# Tuning an antibody Fv against a head-tail adaptor protein

The target was the head-tail adaptor protein from Micrococcaceae: MTDALHQVMVTAHVPTGATTPAPDGTPTKTRTRIDWGPCNFQPASSTEDRAGKHTVTGEYFISGPLDPRITAGSIITVAGNTYKVKAEPKHFASGILDHTEVNLLQQKG

The starting Fv, its heavy (HC) and light (LC) chains each numbered sequentially: VH: QVQLQQSGAELMKPGASVKISCKATGYTFGHYDIEWVKQRPGHGLEWIGEILPQLGITHYNEKFKGKATFTADKSSNTAYMQLSSLTSEDSAVYYCARRVQLGLKIVYYWGQGTSVTVSS VL: DIKMTQSPSSMYASLGERVTITCKASQDVGIMLNWFQQKPGKSPKTLIYRASNRADGVPSRFSGSGSGQDYSLTISSLEYEDMGIYYCLQHYYQPPTFGSGTKLEIK

Co-folded model of the target and the binder:
């Protein structure tokens, strides 16, 4: 059952720590897919400049069910766009409202 | 609407390689994975792996590492799977599928399938 | 790999009958479970996603339920067009794994 704040499903491409040759022969970090959600996906902040005008930084915040498989270096796909995990995800496993929080930076938007 | 059009049936000899195409058409190619699935009579459906075409990120089922190789051409919205060193065990229908999240909905778009027959 | 035990492997049913197909996962798959229908000679078609949500265009006679390791698909009143093979798929753990399928034949 989804609550009113958790309205998106996401895909996380999480580094495994291994590499494999790309088609051009260069080593590429291997990733695995984690389907994650339902999540709350929202802008992380708006920044007001000194003239009082709002700017959008391309920074987003996402929270969802506790999932420690989601780590730094992950690529998140949500709402038709791709995001890089900006910092280490926070995993709250206290037994009360367990969840994972991730800060995102949109990749070329 | 999104449609996936696969290349036509292939008759192949053992030891050869084959490349199957999967062309996505619609308003947005997007940042969604293309998945590949194998179907042989009596063996049901097997997930081969996936590619995220925008970034070239791939993931293979361990059973198919070394057998299948995924590539994509973003300019033509086409994903490819190459099967190498073909044997009779590779005779199957191969599907591509695009999995799209639209809010809480998960929408799958399946290609029509590509039959590969490997004979001596 | 997560084993998906699907039951029955085949069944024979009459028009208008209620049909239930089950899948048991070897581990908790967190409702990341889809149901697909494959009619003879056709590509698979998604019926249910996230255990209980009907895909667009799927008749209301189809419903899904379950959580944890145990999932079911129900057809409330069987129609002739429902003949085919039904598959569950878990996608919580990599690699995603399908059930072995249930062939539904109609008298």
């Amino acid at each position: 059952m989804t609550d009113a704040l958790h309205q998106v499903m996401v895909t996380a491409h999480v580094p495994t720590g291994a590499t494999t040759p790309a088609p051009d022969g260069t080593p590429t970090k291997t990733r695995t897919r984690i389907d994650w959600g339902p999540c709350n996906f929202q802008p992380a902040s708006s920044t007001e400049d000194r003239a009082g005008k709002h700017t959008v930084t391309g920074e987003y915040f996402i929270s969802g069910p506790l999932d420690p498989r989601i780590t730094a270096g992950s690529i998140i796909t949500v709402a038709g766009n791709t995001y890089k995990v900006k910092a280490e995800p926070k995993h709250f496993a206290s037994g009360i409202l367990d969840h994972t929080e991730v800060n995102l930076l949109q990749q070329k938007g | 609407q999104v449609q996936l059009q696969q290349s036509g049936a292939e008759l192949m000899k053992p030891g050869a390689s084959v490349k199957i195409s999967c062309k996505a058409t619609g308003y947005t190619f997007g940042h969604y994975d293309i998945e590949w699935v194998k179907q042989r009579p009596g063996h049901g459906l097997e997930w081969i792996g996936e590619i995220l075409p925008q970034l070239g990120i791939t993931h293979y089922n361990e059973k198919f590492k070394g057998k299948a190789t995924f590539t994509a051409d973003k300019s033509s919205n086409t994903a490819y799977m190459q099967l190498s060193s073909l044997t009779s065990e590779d005779s199957a229908v191969y599907y591509c599928a695009r999995r799209v999240q639209l809010g809480l909905k998960i929408v799958y778009y399946w290609g029509q399938g590509t039959s590969v027959t490997v004979s001596s | 790999d997560i084993k998906m035990t699907q039951s029955p492997s085949s069944m024979y049913a009459s028009l208008g009958e209620r049909v239930t197909i089950t899948c048991k996962a070897s581990q908790d798959v967190g409702i990341m479970l889809n149901w697909f229908q494959q009619k003879p000679g056709k590509s698979p078609k998604t019926l249910i996603y996230r255990a209980s949500n009907r895909a667009d265009g799927v008749p209301s006679r189809f419903s899904g339920s379950g959580s944890g390791q145990d999932y079911s698909l129900t057809i409330s009143s069987l129609e002739y067009e429902d003949m085919g093979i039904y598959y569950c798929l878990q996608h919580y753990y990599q690699p995603p794994t399908f059930g072995s399928g249930t062939k539904l034949e109609i008298k």

Nothing was tested in the lab: every structure and every effect on binding here was predicted by a model.

## Around target Arg33

In round 1, HC Glu50→Gln/Arg99→Gly/Gln101→Arg was predicted to lose much of its affinity. In the parent, HC Glu50 formed a salt bridge with target Arg33, HC Arg99 formed one with target Asp35, and HC Gln101 touched target Met9 and hydrogen-bonded to Thr11. The variant could not be placed reliably. Giving up charge pairs was a plausible cause, though the mutations could not be judged separately.

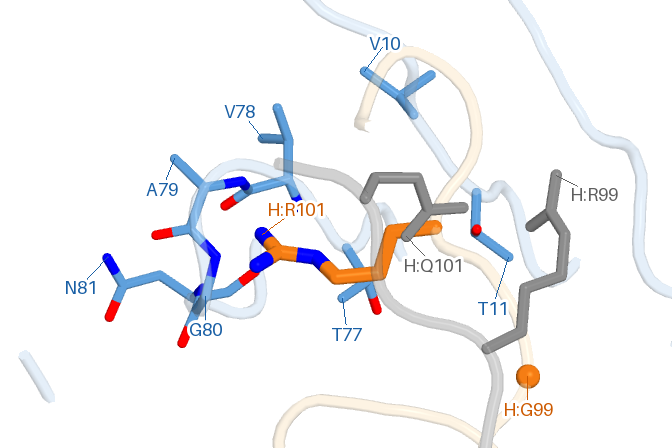
HC Gln101→Arg/Arg99→Gly laid onto the parent's pose near target Thr11 and Ala79, with old side chains gray, new ones orange and target residues blue. In every panel, a dashed line is a polar contact in that particular model; some don't hold up in repeat predictions, and the text doesn't count them.

Round 2 tried HC Glu35→Leu/Arg99→Asn/Leu104→Ser, and the computed call was strongly unfavorable. HC Glu35 had also paired with target Arg33, while HC Leu104 had rested against target Gln7 and Pro38. Again no trustworthy complex emerged. Like round 1, this removed both an acid facing target Arg33 and the base facing Asp35, suggesting that this patch needed complementary charges.

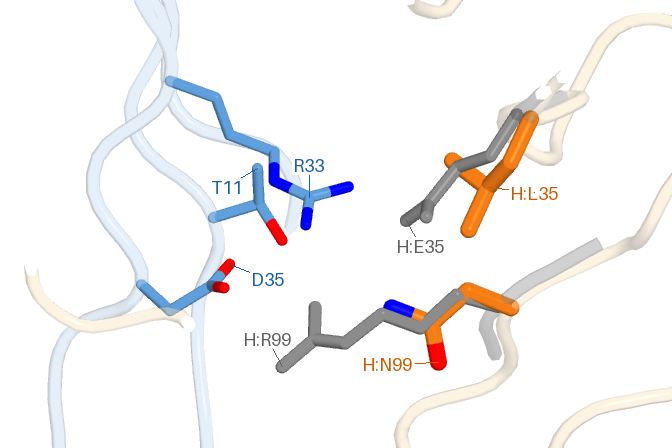
HC Arg99→Asn/Glu35→Leu laid onto the parent's pose, with target Thr11, Arg33 and Asp35.

## CDR-H2, CDR-L3 and their neighbors

With HC Leu55→Tyr/LC Tyr92→His in round 3, predicted engagement faded sharply. HC Leu55 had leaned on target Ile75, and LC Tyr92 had lain against target Arg69, hydrogen-bonding through its own backbone. The model found no dependable placement. Tyrosine may have crowded the first site, or the smaller histidine may have covered the arginine poorly.

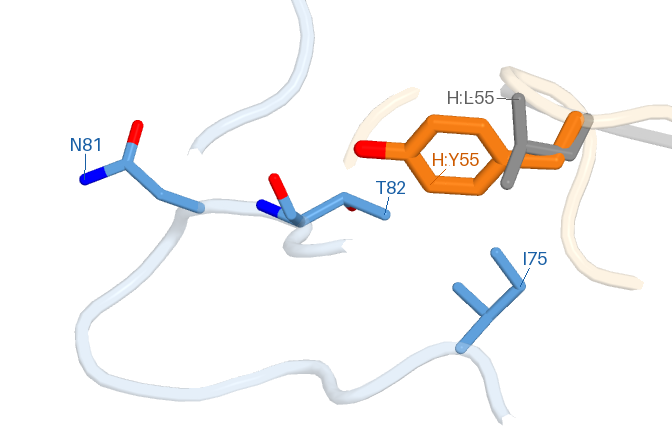
HC Leu55→Tyr laid onto the parent's pose, with target Ile75, Asn81 and Thr82.

Round 4's variant, HC Ile57→Tyr/LC Gln94→Leu, was predicted to bind more tightly than the parent. HC Tyr57 kept isoleucine's contacts with target Arg31 and Ile75, reached His13 too, and hydrogen-bonded to Arg31. LC Leu94 gave up glutamine's hydrogen bond to the backbone of target Arg33 but stayed against that residue. Broader packing may have outweighed the lost bond. Both mutations were carried forward.

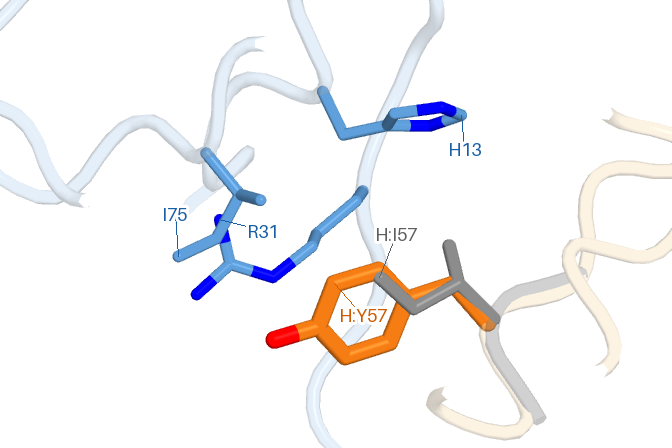
HC Ile57→Tyr with target His13, Arg31 and Ile75.

Per the model, round 5's HC Leu52→Phe/LC Tyr92→Leu badly impaired recognition. The old residues had touched target His13 and Arg69, respectively, but neither replacement held a steady contact. The binder shifted, and HC Tyr57 lost target His13 as well. Too much bulk at HC 52, or the loss of a broad ring at LC 92, could have been responsible.

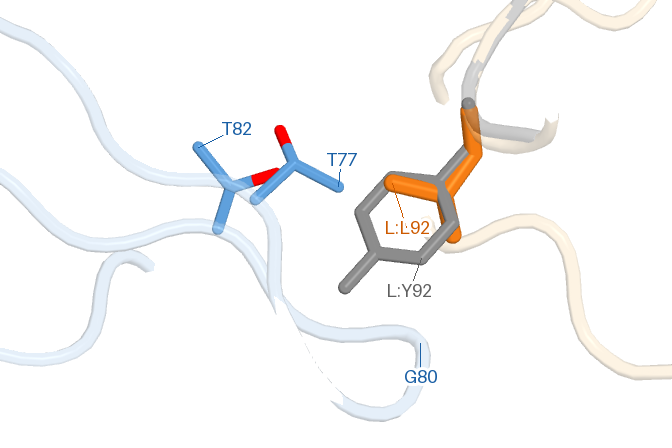
LC Tyr92→Leu, with the old binder laid onto the new pose and target Thr77, Gly80 and Thr82 drawn.

In round 6, the binder bearing HC Leu52→Val/Gln101→Val was expected to stick better than the parent. HC Val52 still touched target His13, and HC Val101 kept target Met9 while giving up the hydrogen bond to Thr11. Nearby, HC Leu55 gained contact with target His13 and Ile75, and HC His59 gained a hydrogen bond to His13. The smaller side chain at HC 52 perhaps let its neighbors settle closer, while valine at HC 101 suited the greasy methionine. This pair joined the parent.

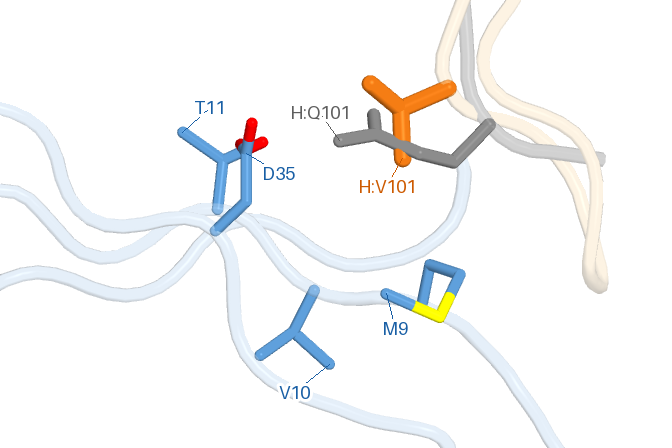
HC Gln101→Val with target Met9, Val10, Thr11 and Asp35.

Round 7's HC Tyr57→His/Leu102→Phe variant was predicted to lose affinity heavily. HC His57 stayed against target Arg31 but lost the hydrogen bond to it and the contact with His13. HC Phe102 did not keep leucine's contact with target Ala79. HC His59 also let go of target His13 and no longer rested against Arg31 or Arg33, so the damage seemed to spread beyond the mutated positions.

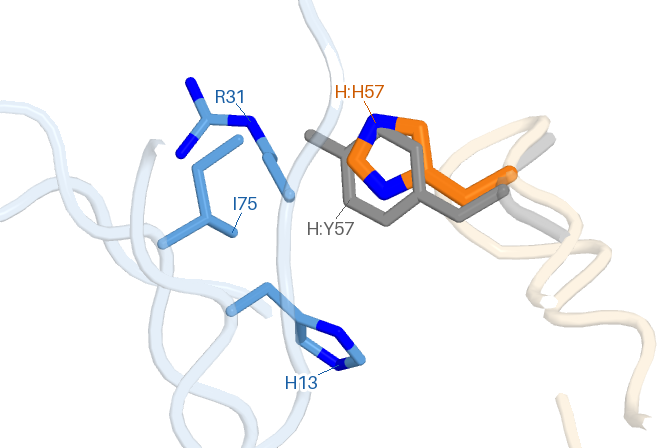
HC Tyr57→His with target His13, Arg31 and Ile75.

LC Tyr92→Trp/Tyr93→Thr/Pro96→Glu was evaluated in round 8, and the computed call was favorable. LC Pro96 had only grazed target Arg33, whereas glutamate formed a salt bridge with it, joining HC Glu35 and Glu50. LC Trp92 preserved tyrosine's packing and backbone hydrogen bond with target Arg69, and LC 93 remained at that arginine's fringe. The new charge pair was an appealing explanation, though the larger ring might also have helped. All three mutations were kept.

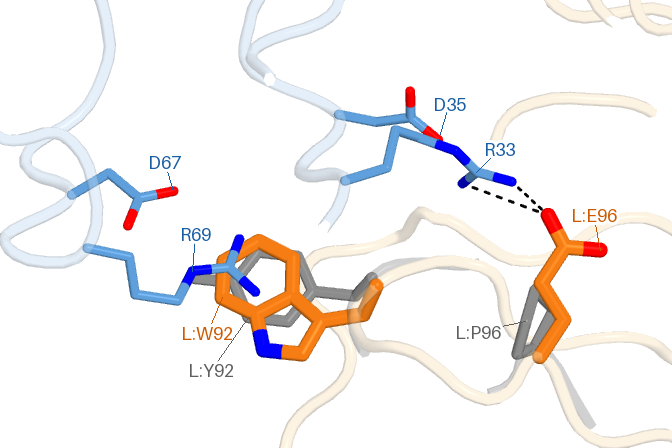
LC Tyr92→Trp/Pro96→Glu with target Arg33, Asp35, Asp67 and Arg69.

## The tip of CDR-H3

For HC Leu104→Lys/LC Val29→Ile/Arg54→Leu in round 9, predicted engagement remained about steady. HC Leu104 had touched target Gln7, Val8 and Pro38. Lysine kept only Gln7, while HC Val101 picked up target Val10. Neither LC position made a lasting contact before or after. The parent was retained.

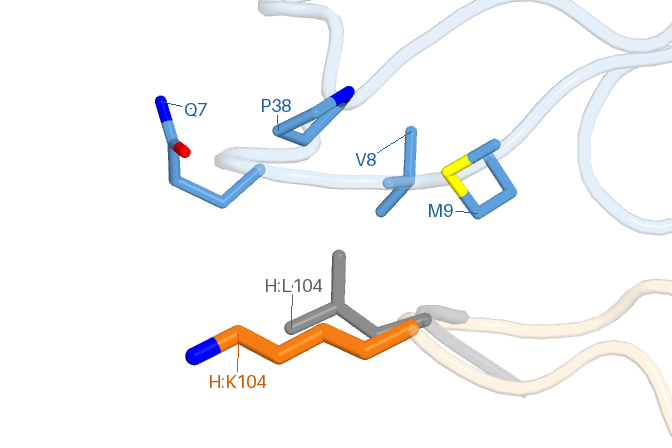
HC Leu104→Lys with target Gln7, Val8, Met9 and Pro38.

Round 10's HC Pro53→Ile/Leu104→Lys/LC Arg54→Leu was modelled to bind about as tightly as the parent, which stayed in place. HC Lys104 showed the same reduced footprint, while HC 53 and LC 54 stayed off the target. HC His59 lost its hydrogen bond to target His13, which hinted that this bond was dispensable.

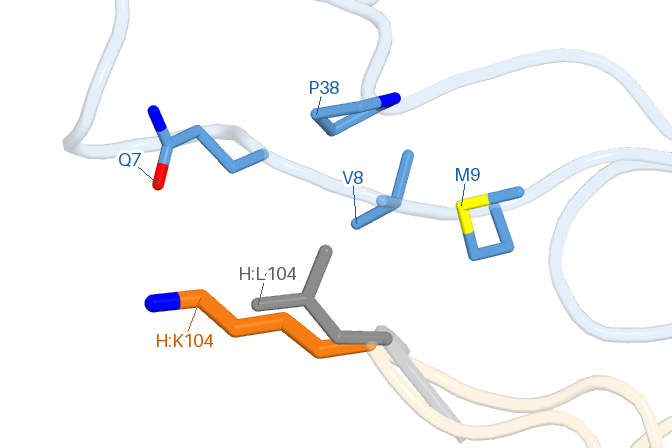
HC Leu104→Lys beside target Gln7, Val8, Met9 and Pro38.

## The target's Arg31–Arg33 strand

According to the model, HC Glu50→Ala/LC Leu94→Phe in round 11 severely impaired recognition. Alanine could not replace HC Glu50's salt bridge to target Arg33, and phenylalanine put a rigid ring where LC Leu94 had fitted against target Thr32 and Arg33. No credible arrangement emerged. Lost charge, added bulk or both may have been to blame.

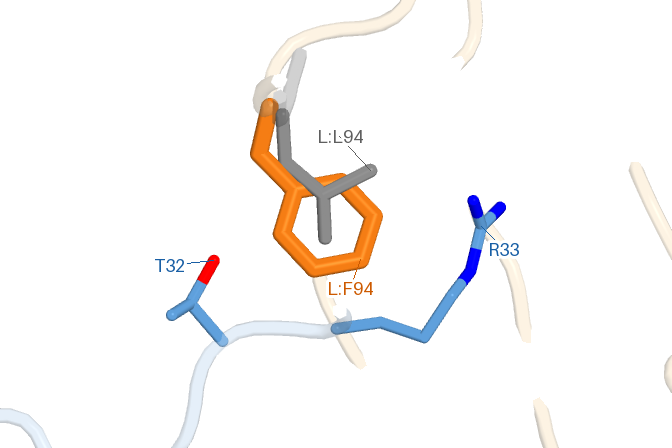
LC Leu94→Phe laid onto the parent's pose, with target Thr32 and Arg33.

## The surfaces around target His13 and Met9

In round 12, the binder bearing HC Gly30→Val/Leu55→Pro/Gly103→Ala was expected to stick about as well as the parent, and was not adopted. HC Pro55 matched leucine's contacts with target His13, Ile75 and Thr82. HC Ala103 kept the backbone-to-backbone hydrogen bond with target Met9, an interaction that does not use the side chain. HC 30 lost only a glancing approach to target Ala79 and Gly80, and HC Gln54 dropped its bond to the Gly80 backbone.

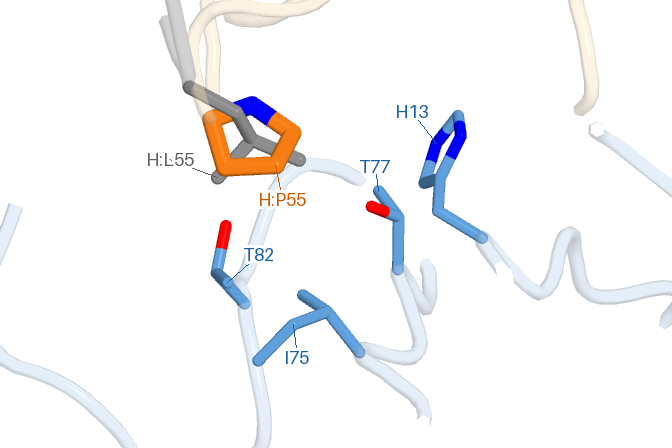
HC Leu55→Pro with target His13, Ile75, Thr77 and Thr82.

Round 13's HC Leu104→Lys/LC Ile31→Asn variant was predicted to keep roughly the parent's affinity, and was set aside. LC 31 made no steady contact in either form. HC Lys104 again held only target Gln7 as HC Val101 gained target Val10. The repeated result suggested that leucine's extra packing was either minor or easily offset.

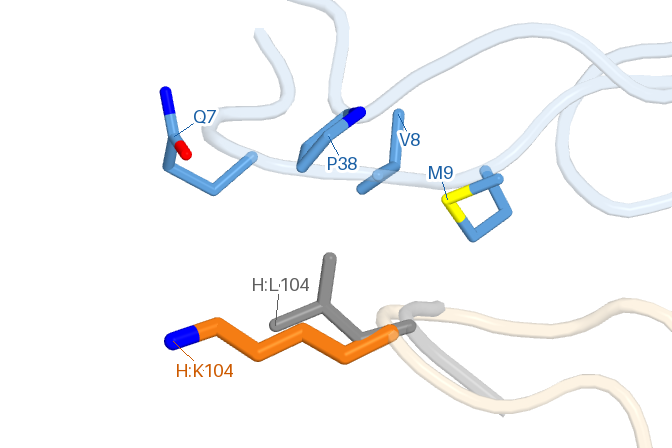
HC Leu104→Lys shown with target Gln7, Val8, Met9 and Pro38.

Round 14 evaluated HC Leu102→Pro/LC Arg50→Leu, and the model's call was strongly unfavorable. LC Leu50 still touched target Met9, as arginine had, but HC Pro102 lost target Ala79. Farther off, HC Gln54 lost its bond to target Gly80, and HC His59 loosened from target His13 and Arg31. As in round 7, replacing HC Leu102 coincided with wider disruption, so it may have helped seat the binder, though it was never changed alone.

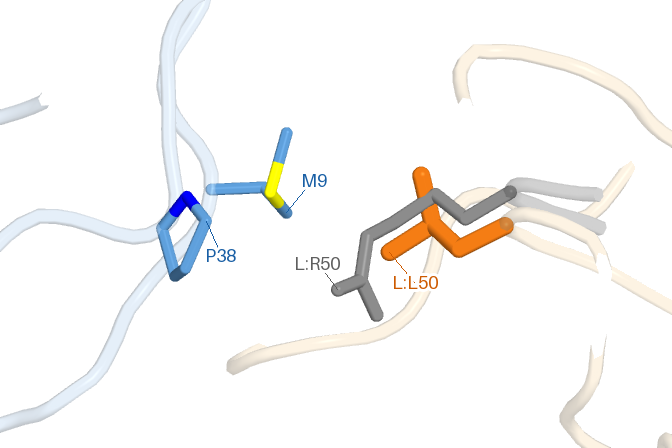
LC Arg50→Leu with target Met9 and Pro38.

With HC Leu55→Tyr/LC Leu94→Tyr in round 15, computed engagement fell steeply. HC Leu55 had nestled against target His13, Ile75 and Thr82, and LC Leu94 against target Thr32 and Arg33. The variant's position on the target was left uncertain. Together with rounds 3 and 11, this suggested that one or both sites lacked room for an aromatic ring.

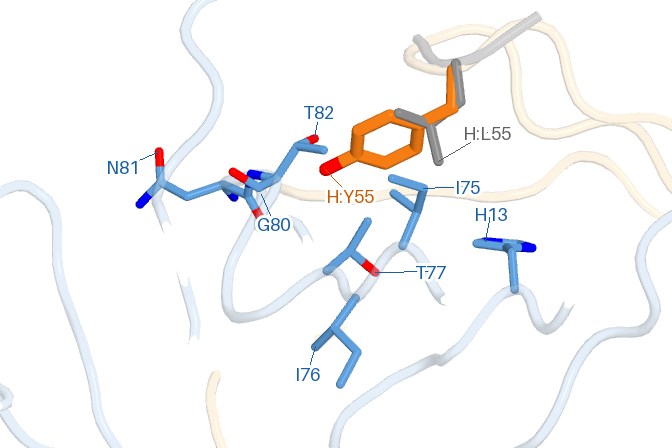
HC Leu55→Tyr laid onto the parent's pose, with target His13, Ile75, Thr77 and Thr82 among the residues drawn.

Round 16's LC Val29→Ile/Met32→Leu was predicted to bind about as tightly as the parent, and was not kept. LC 29 stayed out of contact. LC Met32 had spanned target Met9 and Asp35, while the shorter leucine reached only Asp35. That contact with target Met9 therefore seemed expendable, perhaps because other residues also covered it.

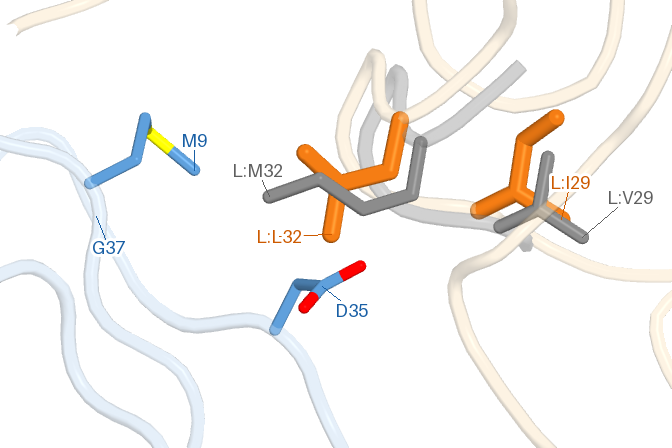
LC Met32→Leu/Val29→Ile with target Met9, Asp35 and Gly37.

Per the model, HC Gly30→Asn/Tyr57→Leu in round 17 probably left recognition intact, and the parent stood. HC Asn30 made no steady contact. HC Leu57 kept target His13 and Arg31 but lost Ile75 and the hydrogen bond to Arg31. Tyrosine and leucine both reached target His13 from this position, whereas isoleucine and histidine had not, so that reach may have mattered more than the bond.

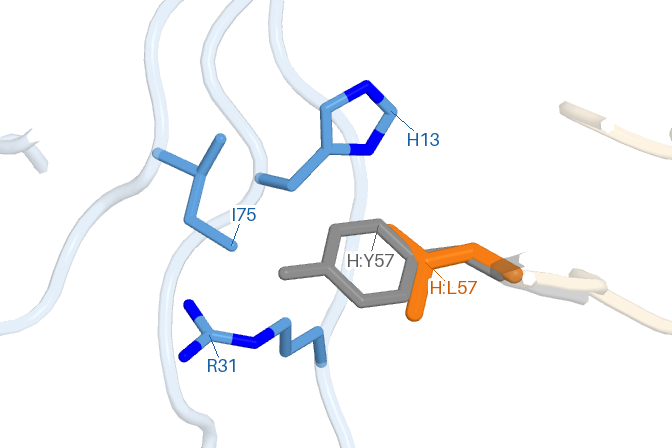
HC Tyr57→Leu with target His13, Arg31 and Ile75.

## The whole interface

The best design came from round 8. It carried HC Leu52→Val/Ile57→Tyr/Gln101→Val and LC Tyr92→Trp/Tyr93→Thr/Gln94→Leu/Pro96→Glu, and was predicted to bind far better than the start, with a confidently modelled interface.

Its sequence: VH: QVQLQQSGAELMKPGASVKISCKATGYTFGHYDIEWVKQRPGHGLEWIGEIVPQLGYTHYNEKFKGKATFTADKSSNTAYMQLSSLTSEDSAVYYCARRVVLGLKIVYYWGQGTSVTVSS VL: DIKMTQSPSSMYASLGERVTITCKASQDVGIMLNWFQQKPGKSPKTLIYRASNRADGVPSRFSGSGSGQDYSLTISSLEYEDMGIYYCLQHWTLPETFGSGTKLEIK

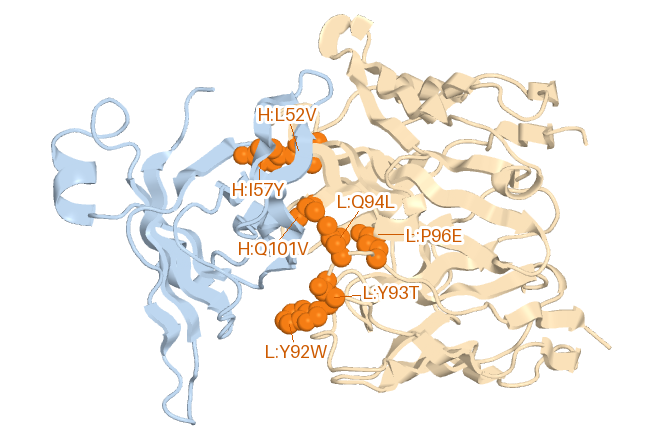
The final complex, with the target pale blue, the binder pale orange and side chains that differ from the start as orange spheres.

Because mutations always came in groups, the preferences at single positions remained inferences. The predictions favored complementary charge at the center: acids at HC 35, HC 50 and LC 96 around target Arg33, and arginine at HC 99 for target Asp35.

Around that core, they favored well-fitted packing. Target His13 suited valine at HC 52, leucine or proline at HC 55, and tyrosine or leucine at HC 57. Target Met9 suited valine at HC 101 and a backbone hydrogen bond from glycine or alanine at HC 103. Leucine fitted at HC 102 against target Ala79 and at LC 94 against target Thr32 and Arg33. Target Arg69 appeared to prefer a large ring, tryptophan or tyrosine, at LC 92.

Lysine was tolerated at HC 104, as were the substitutions tried at HC 30 and 53 and LC 29, 31, 32 and 54. The predictions argued against removing the central charges, replacing HC Leu102 with phenylalanine or proline, using histidine at HC 57, shrinking LC 92, or putting aromatic rings at HC 52, HC 55 or LC 94.